Designing a nanobody against a Kineococcus acetyltransferase

The target is a GNAT family acetyltransferase from Kineococcus: MIVRAMAPGDALAVAEFQTRTWDECYADLVPRAYLDAQRVPERFARWSRTLRTGARGCALAEVGGVVVGAVSWVPGELKSLYVAAGHRGSGVADRLLEHAIGTSSSTLWVFRDNARARRFYARHRFSVVDGSERVDAGTGVPEVQMSRP

The starting nanobody, numbered sequentially along its chain, is: QVQLQESGGGLEQAGDSLRLSCAASGLSFSGADYGWFRQAPGKEREFVAYIESGDSNTYYTNSVKGRFTISRDNAKNTVYLQMNSLKPEDTAVYYCARFDFFSGSRDYEVEVYWGQGTQVTVSS

Computed backbone of the complex, before any changes:
Amino acid sequence: MIVRAMAPGDALAVAEFQTRTWDECYADLVPRAYLDAQRVPERFARWSRTLRTGARGCALAEVGGVVVGAVSWVPGELKSLYVAAGHRGSGVADRLLEHAIGTSSSTLWVFRDNARARRFYARHRFSVVDGSERVDAGTGVPEVQMSRP
Amino acid sequence: QVQLQESGGGLEQAGDSLRLSCAASGLSFSGADYGWFRQAPGKEREFVAYIESGDSNTYYTNSVKGRFTISRDNAKNTVYLQMNSLKPEDTAVYYCARFDFFSGSRDYEVEVYWGQGTQVTVSS
């Protein structure tokens, strides 16, 4: 397994990975209408813009040339972390989180009902910020903030 | 209302060249990103080429690199796909797409507008 920074040329592969992973892992967490509206073109455009502008740190994990995980962050905040269903529990998420933020203080937002993700972040010393619940504008799904000192 | 109209498709022989055009209307052309996608019979729509606003950055799927070129003419509100060295596997309906970005709570939100498509058929 290789963890490396993304380059603009990675945008298509990461978009395909994300679309597949969301279909597999997020079907019970987000409305079907959101999944149907967010396909490879939409995700490709978003990753391309993010990578071109340098707005975030971005890295991926690959096995045998296939993307199996992706992470993005800014100083003090983890913005996204996705791992392929077939690689859950294999240490990919741990490696990506370490690459992105190490042991630094950080915040993140996670879907309120994503128990797997919340357990993972709790293992990495994140706790829910009391009173933080909000609705994600894109999906319409409740989310909570988590933080670690 | 955004409208995209593709043209320039047709029947070609392997090795030939063809240029597709996509006329855009309804919103400011120069601030948007555009792409070409294609759909062969029995297959899902796949990415071909993408051009960012400001017209300096382009992206291509591997099977068309070196053969296809996307470009834009902001004065004519038109996107082009120049297809050289055509192969039978390039046979598909080609769709123009426009990408609009919006602010979201976590990330950009993207809306994609599609043209009706133009058929390209390449015989051996």
């Amino acid at each position: 397994m290789i963890v490396r920074a993304m380059a603009p040329g990675d945008a298509l592969a990461v978009a395909e990975f994300q679309t597949r992973t969301w279909d597999e892992c997020y079907a019970d967490l987000v409305p079907r209408a959101y999944l149907d509206a967010q396909r490879v073109p939409e995700r490709f455009a978003r990753w391309s813009r993010t990578l071109r502008t340098g707005a975030r740190g971005c890295a991926l994990a690959e096995v045998g040339g296939v993307v199996v995980g992706a992470v993005s962050w800014v100083p003090g905040e983890l913005k996204s972390l996705y791992v392929a269903a077939g690689h859950r529990g294999s240490g990919v998420a741990d490696r990506l989180l370490e690459h992105a933020i190490g042991t630094s203080s950080s915040t993140l937002w996670v879907f309120r009902d994503n128990a797997r993700a919340r357990r993972f972040y709790a293992r990495h010393r994140f706790s829910v910020v009391d009173g933080s619940e909000r609705v994600d504008a894109g999906t319409g799904v409740p989310e909570v903030q988590m933080s670690r000192p | 209302q955004v409208q995209l109209q593709e043209s320039g498709g047709g029947l070609e022989q392997a090795g030939d060249s063809l240029r597709l055009s996509c006329a855009a209307s309804g919103l400011s052309f120069s601030g948007a990103d555009y792409g070409w996608f294609r759909q062969a019979p029995g297959k899902e729509r796949e990415f071909v080429a993408y051009i960012e606003s400001g017209d300096s950055n382009t992206y291509y799927t591997n099977s068309v690199k070196g053969r296809f070129t996307i470009s834009r003419d902001n004065a004519k509100n038109t996107v082009y796909l120049q297809m050289n060295s055509l192969k039978p596997e390039d046979t598909a309906v080609y769709y123009c797409a426009r990408f609009d970005f919006f602010s979201g709570s976590r990330d950009y939100e993207v809306e994609v507008y599609w043209g009706q498509g133009t058929q390209v058929t390449v015989s051996s």

All structures and outcomes here are computed predictions, and none has been measured.

The first round puts serine in place of Phe99, a CDR3 residue resting on the target's Pro41 and Ala45. Introduced into the binder, serine lowers the predicted affinity. It only grazes Ala45, probably leaving this nonpolar patch poorly covered. The starting design remains the template.

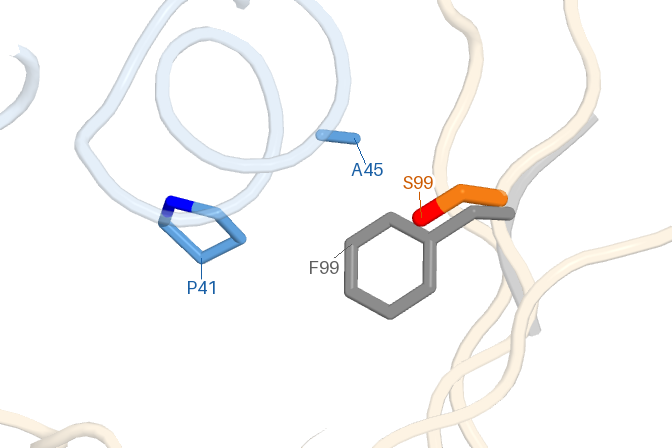
Serine in place of Phe99 near the target's Pro41 and Ala45, with the old side chain gray, the new one orange and target residues blue. Throughout, dashed lines are the polar contacts of just the one model drawn; a bond that most other predictions lack is treated as absent in the text.

Next comes glutamine in place of Val112, which sits against the target's Glu42 in CDR3's reach. Predicted binding worsens sharply. The model cannot place this variant reliably, so it is only a guess that the site prefers a compact, nonpolar side chain.

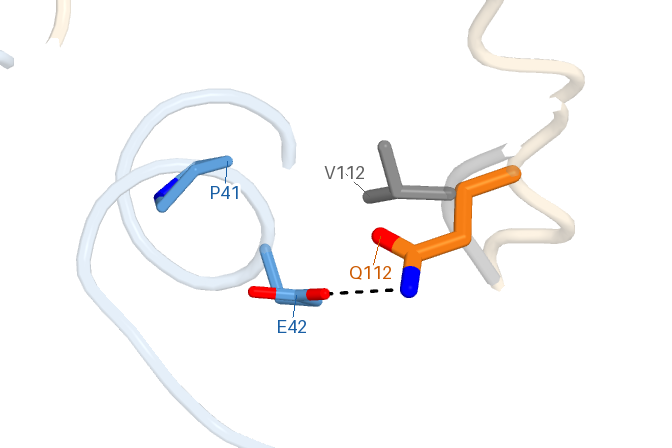
Glutamine in place of Val112, beside the target's Pro41 and Glu42.

The binder's Arg106, in CDR3, forms a salt bridge with the target's Glu143 and a backbone hydrogen bond with Arg56, while lying near the like-charged Arg134. With valine in its place, the complex is predicted to bind less tightly than the template. Valine merely brushes Arg56, and losing both polar links likely explains the drop.

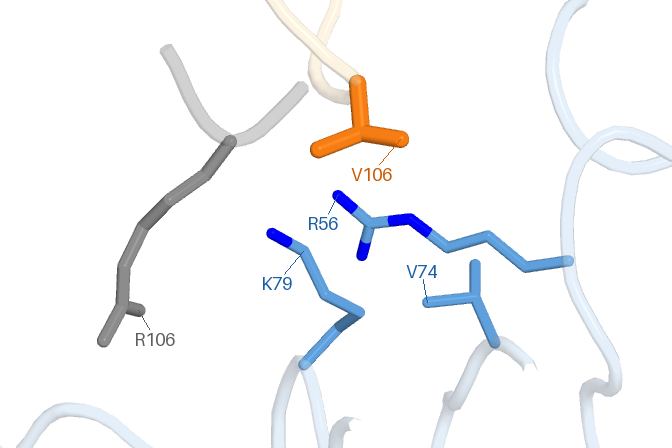
Valine in place of Arg106, with the target's Arg56, Val74 and Lys79.

Lysine in place of Glu111 reverses the charge of a CDR3 residue that has no lasting contact with the target. The substitution improves predicted affinity, and this variant becomes the template. Lysine makes no lasting contact either. The binder's Val112 now reaches the target's Pro41, but it also did so in the weaker Ser99 variant, so the contacts do not explain the gain.

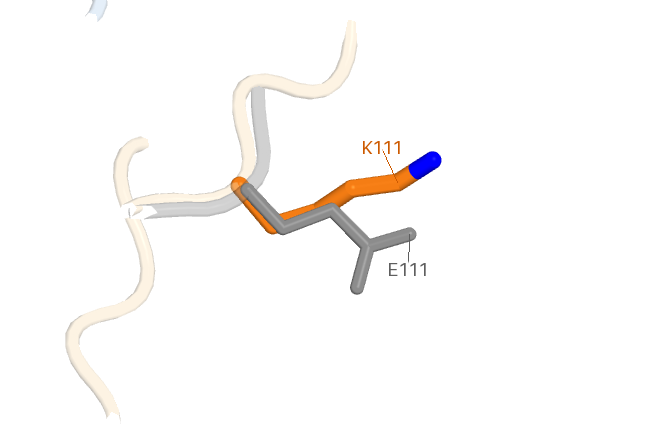
Lysine in place of Glu111, with no target residue near enough to show.

Aspartate in place of Arg106 is another charge reversal. In this template the arginine also lies against the target's Trp109 and hydrogen bonds to its backbone. Modelled binding worsens. Aspartate keeps the Arg56 bond and pairs with the target's Lys79, but sits near the negative Glu77, and the binder's Ser105 loses its hydrogen bonds to Asp136 and Ala137. The new salt bridge apparently cannot cover these losses.

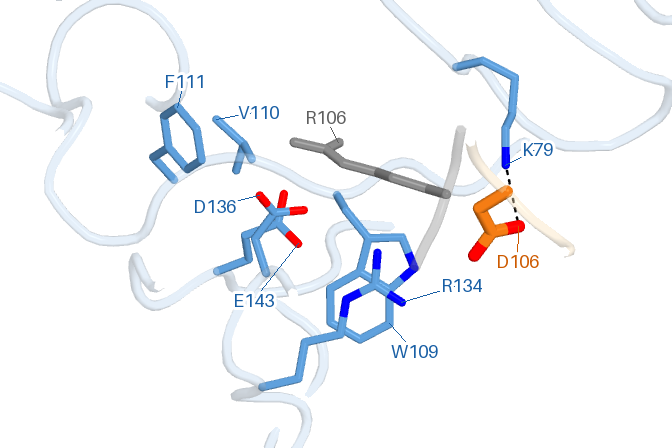
Aspartate in place of Arg106, among target residues including Lys79, Trp109, Arg134 and Glu143.

Tyrosine in place of Arg106 offers the same surroundings an uncharged ring. This complex is expected to bind less tightly than the template. The binder shifts, and tyrosine meets the target's Val74 while keeping the Arg56 bond. The Glu143 salt bridge and Ser105's hydrogen bonds are gone, which may account for the decline.

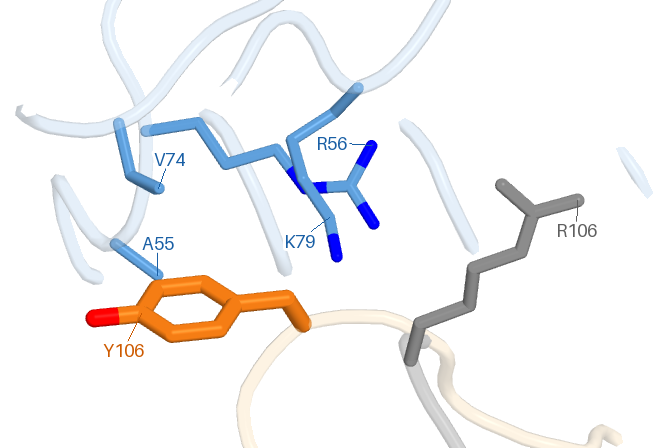
Tyrosine in place of Arg106, near the target's Ala55, Arg56, Val74 and Lys79.

The next round combines threonine in place of Glu52, glycine in place of Ser105 and aspartate in place of Arg106. Glu52, in CDR2, pairs with the target's Arg52, while Ser105 bonds to Asp136 and Ala137. Together, the substitutions compromise predicted affinity. Threonine touches Arg52 without a salt bridge, and glycine makes no stable contact. Aspartate's pairing with the target's Lys79 and Arg134 seems insufficient compensation.

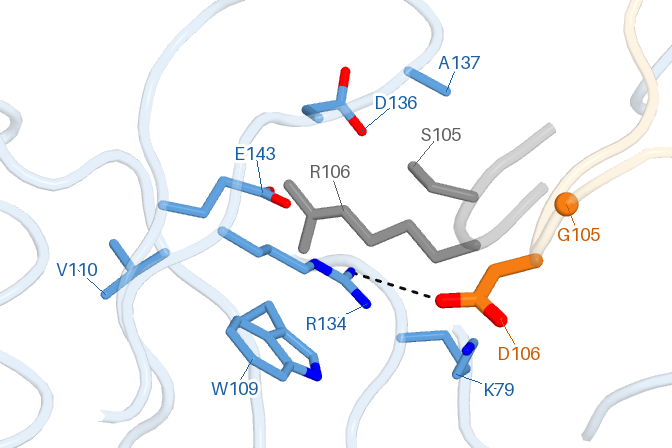
Aspartate in place of Arg106 and glycine in place of Ser105, near the target's Lys79, Arg134, Asp136 and Ala137.

Histidine in place of Asp33, valine in place of Tyr50 and leucine in place of Val110 alter all three CDRs. On the target, Asp33 grazes Arg49, Tyr50 rests on Phe44, and Val110 covers Glu42, Ala45 and Arg46. Predicted binding worsens greatly, and no dependable pose emerges. Losing an aromatic ring or crowding the target's helix could be responsible, but the effects cannot be separated.

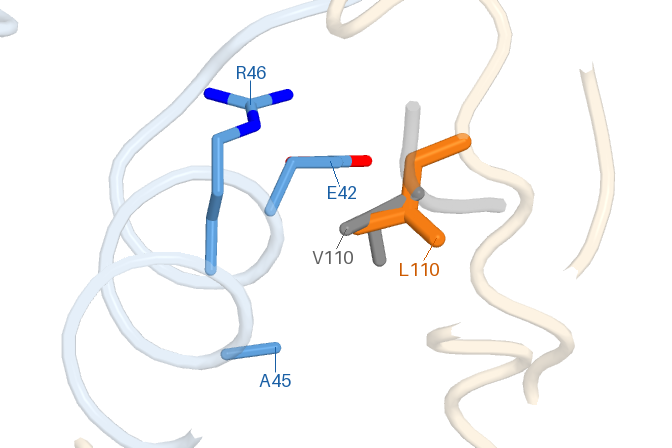
Leucine in place of Val110, against the target's Glu42, Ala45 and Arg46.

Leucine in place of Asp33 changes only the CDR1 residue at the edge of the target's Arg49. The complex is predicted to be weaker than the template. Leucine finds no steady partner, and a nonpolar side chain is probably ill suited to this arginine-rich area.

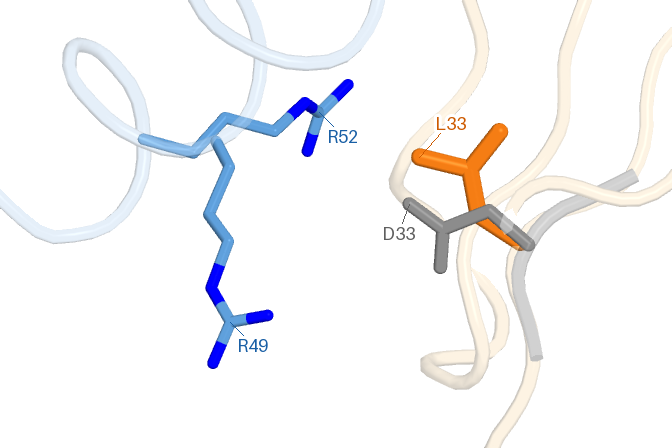
Leucine in place of Asp33, near the target's Arg49 and Arg52.

Threonine in place of Glu52 and aspartate in place of Arg106 return, now with valine in place of Phe101, a CDR3 residue lying on the target's Ala45 and Arg49. The trio improves predicted affinity and is carried into the template. Valine retains Arg49, threonine touches Arg52, and aspartate pairs with Lys79. The binder's Tyr108 newly rests on the target's Thr50 and hydrogen bonds to Thr53. Perhaps the smaller valine lets the loop settle differently, since Asp106 fared poorly without it, but valine is never tested alone.

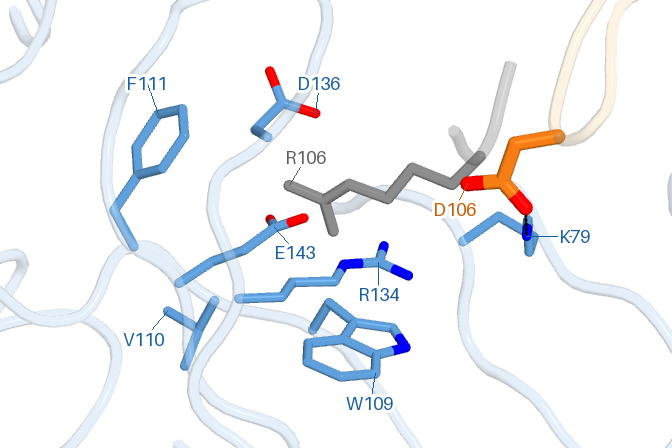
Aspartate in place of Arg106, with the target's Lys79, Trp109, Arg134 and Glu143.

Asparagine in place of Thr52, leucine in place of Val101 and glutamate in place of Asp107 each enlarge a side chain. The first two positions touch the target's Arg52 and Arg49, and Asp107, in CDR3, forms salt bridges with Arg46 and Arg56. Computed binding worsens. Leucine adds contact with Ala45, but glutamate makes neither salt bridge, and Tyr108 lets go of both target threonines. Keeping the charge is apparently not enough when the geometry changes.

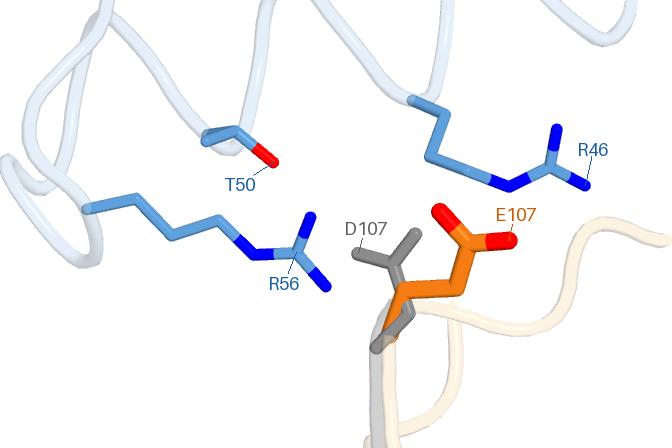
Glutamate in place of Asp107, near the target's Arg46, Thr50 and Arg56.

Glutamate in place of Asp33 lengthens an acid that by now forms a salt bridge with the target's Arg49. The complex is predicted to bind more tightly, and it becomes the template. Glutamate pairs with both Arg49 and Arg52, likely thanks to its extra carbon. The target's Arg52 thus regains an acidic partner, which it lost with the binder's Glu52.

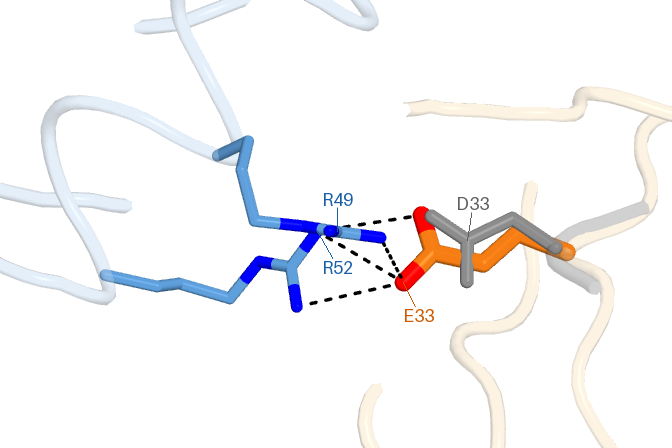
Glutamate in place of Asp33, with the target's Arg49 and Arg52.

Next are tryptophan in place of Tyr50, lysine in place of Tyr59 and serine in place of Asp106. Both CDR2 tyrosines lean on the target's Phe44, Tyr59 also bonds to Ser48, and Asp106 pairs with Lys79. Predicted affinity is severely compromised, and the binder's position is uncertain. Disturbing the aromatic cluster and removing a salt bridge are both plausible causes.

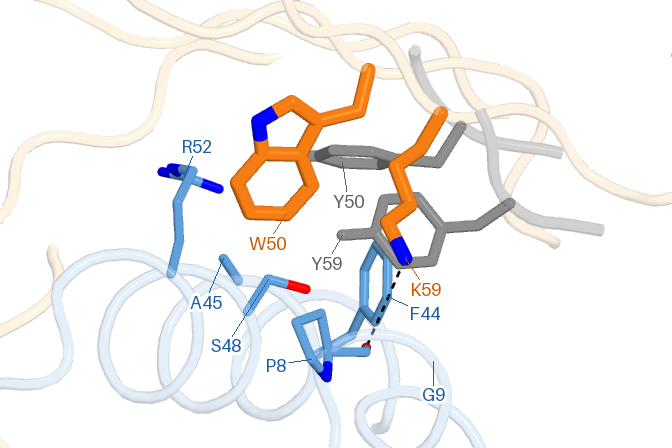
Tryptophan in place of Tyr50 and lysine in place of Tyr59, around the target's Phe44, Ser48 and Arg52.

Asparagine in place of Asp106, leucine in place of Asp107 and glutamine in place of Tyr108 rewrite the middle of CDR3. The acids pair with the target's Lys79, Arg46 and Arg56, while Tyr108 engages Arg46, Arg49, Thr50 and Thr53. Modelled binding worsens drastically, with no trustworthy pose. Removing two negative charges and a ring from a loop facing basic residues could all contribute.

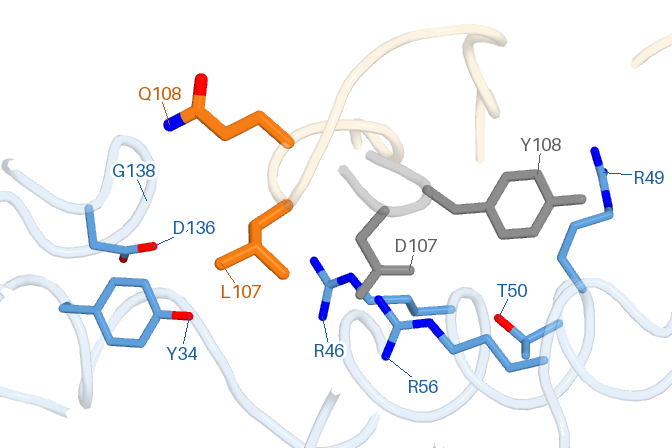
Glutamine in place of Tyr108 and leucine in place of Asp107, near the target's Arg46, Arg49, Thr50 and Arg56.

Another round brings tyrosine in place of Glu33, phenylalanine in place of Tyr59 and phenylalanine in place of Val112. These positions hold the target's Arg49 and Arg52, Phe44 and Ser48, and Glu42, respectively. The complex is expected to be far weaker than the template and cannot be modelled with confidence. The variant gives up an acid and a hydroxyl and adds bulk at 112, so no single cause stands out.

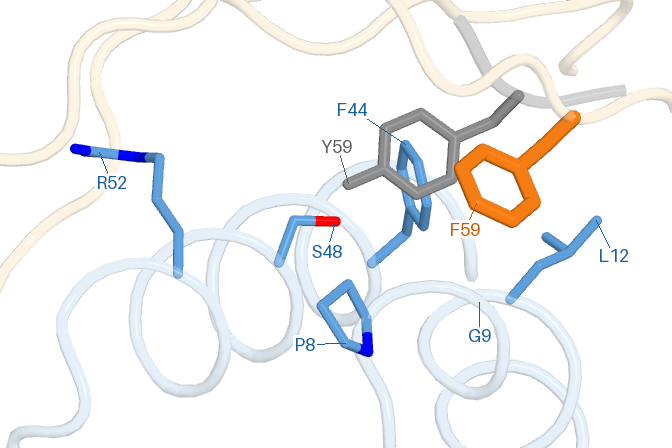
Phenylalanine in place of Tyr59, near the target's Leu12, Phe44, Ser48 and Arg52.

Glutamate in place of Val110 puts a charge where the binder rests on the target's Ala45 and Arg46. It greatly reduces predicted affinity. Glutamate makes a salt bridge with Arg49 and a backbone hydrogen bond with Arg46, but the nanobody docks differently. The original fit probably depends on a small nonpolar group here.

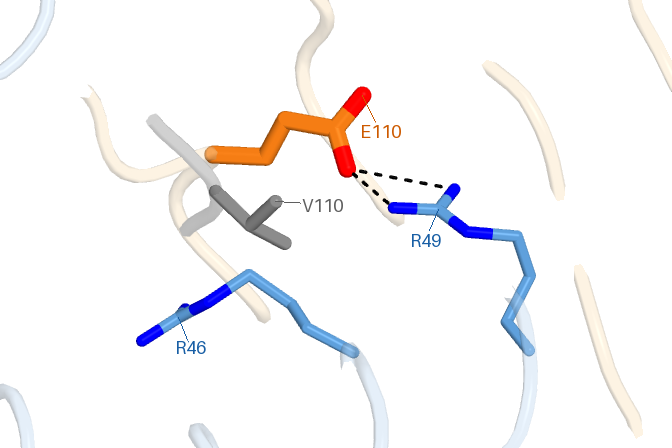
Glutamate in place of Val110, with the target's Arg46 and Arg49.

Glutamine in place of Tyr108 now appears alone, removing the ring that lies on the target's Arg49 and Thr50 and the hydrogen bond donor near Thr53. Predicted binding worsens steeply, without a reliable pose. Glutamine presumably cannot replace the ring's broad surface. This substitution could by itself explain the decline of the earlier trio that contained it.

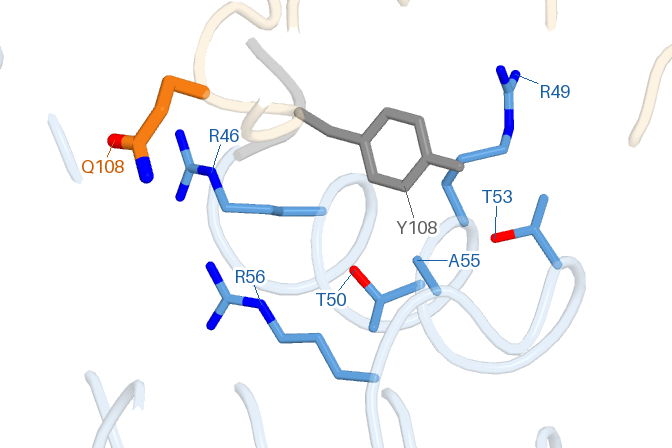
Glutamine in place of Tyr108, among the target's Arg46, Arg49, Thr50 and Thr53.

The best design carries Glu33, Thr52, Val101, Asp106 and Lys111. It has a confidently modelled interface and is predicted to bind far better than the starting nanobody: QVQLQESGGGLEQAGDSLRLSCAASGLSFSGAEYGWFRQAPGKEREFVAYITSGDSNTYYTNSVKGRFTISRDNAKNTVYLQMNSLKPEDTAVYYCARFDVFSGSDDYEVKVYWGQGTQVTVSS

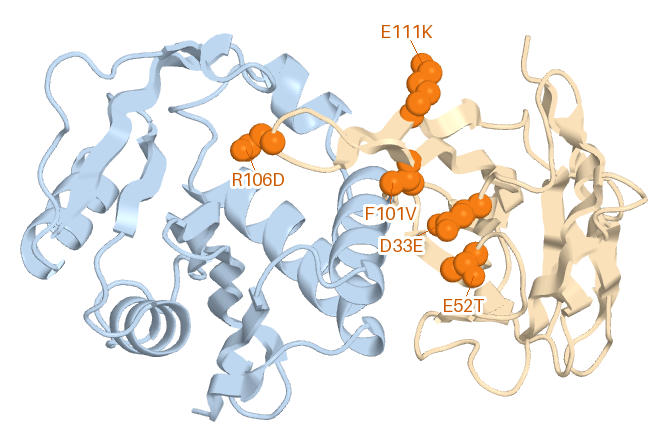
The final complex, with the target pale blue, the binder pale orange and the substituted side chains as orange spheres.

The predictions favor a binder that covers the target's helix from Pro41 to Thr53 with rings and small nonpolar groups. The binder's Phe99 lies over Pro41 and Ala45, Tyr108 over Arg49 and Thr50, and the valines at 110 and 112 fit alongside. Tyr50 and Tyr59 meet the target's Phe44, though they were changed only in combinations. The framework residues Phe37, Phe47 and Trp114 add further packing but remain untested.

Around this core, the predictions favor acids of the right length: glutamate at binder position 33 for the target's Arg49 and Arg52, and aspartate at 107 for Arg46 and Arg56. Aspartate at 106 pairs with the target's Lys79, but is favored only in company with Thr52 and Val101. Lysine is preferred to glutamate at 111, for reasons the contacts leave open. The changes to avoid are replacing the rings at 99 and 108 with smaller polar groups, putting long polar side chains at 110 or 112, and giving up the acid at 33.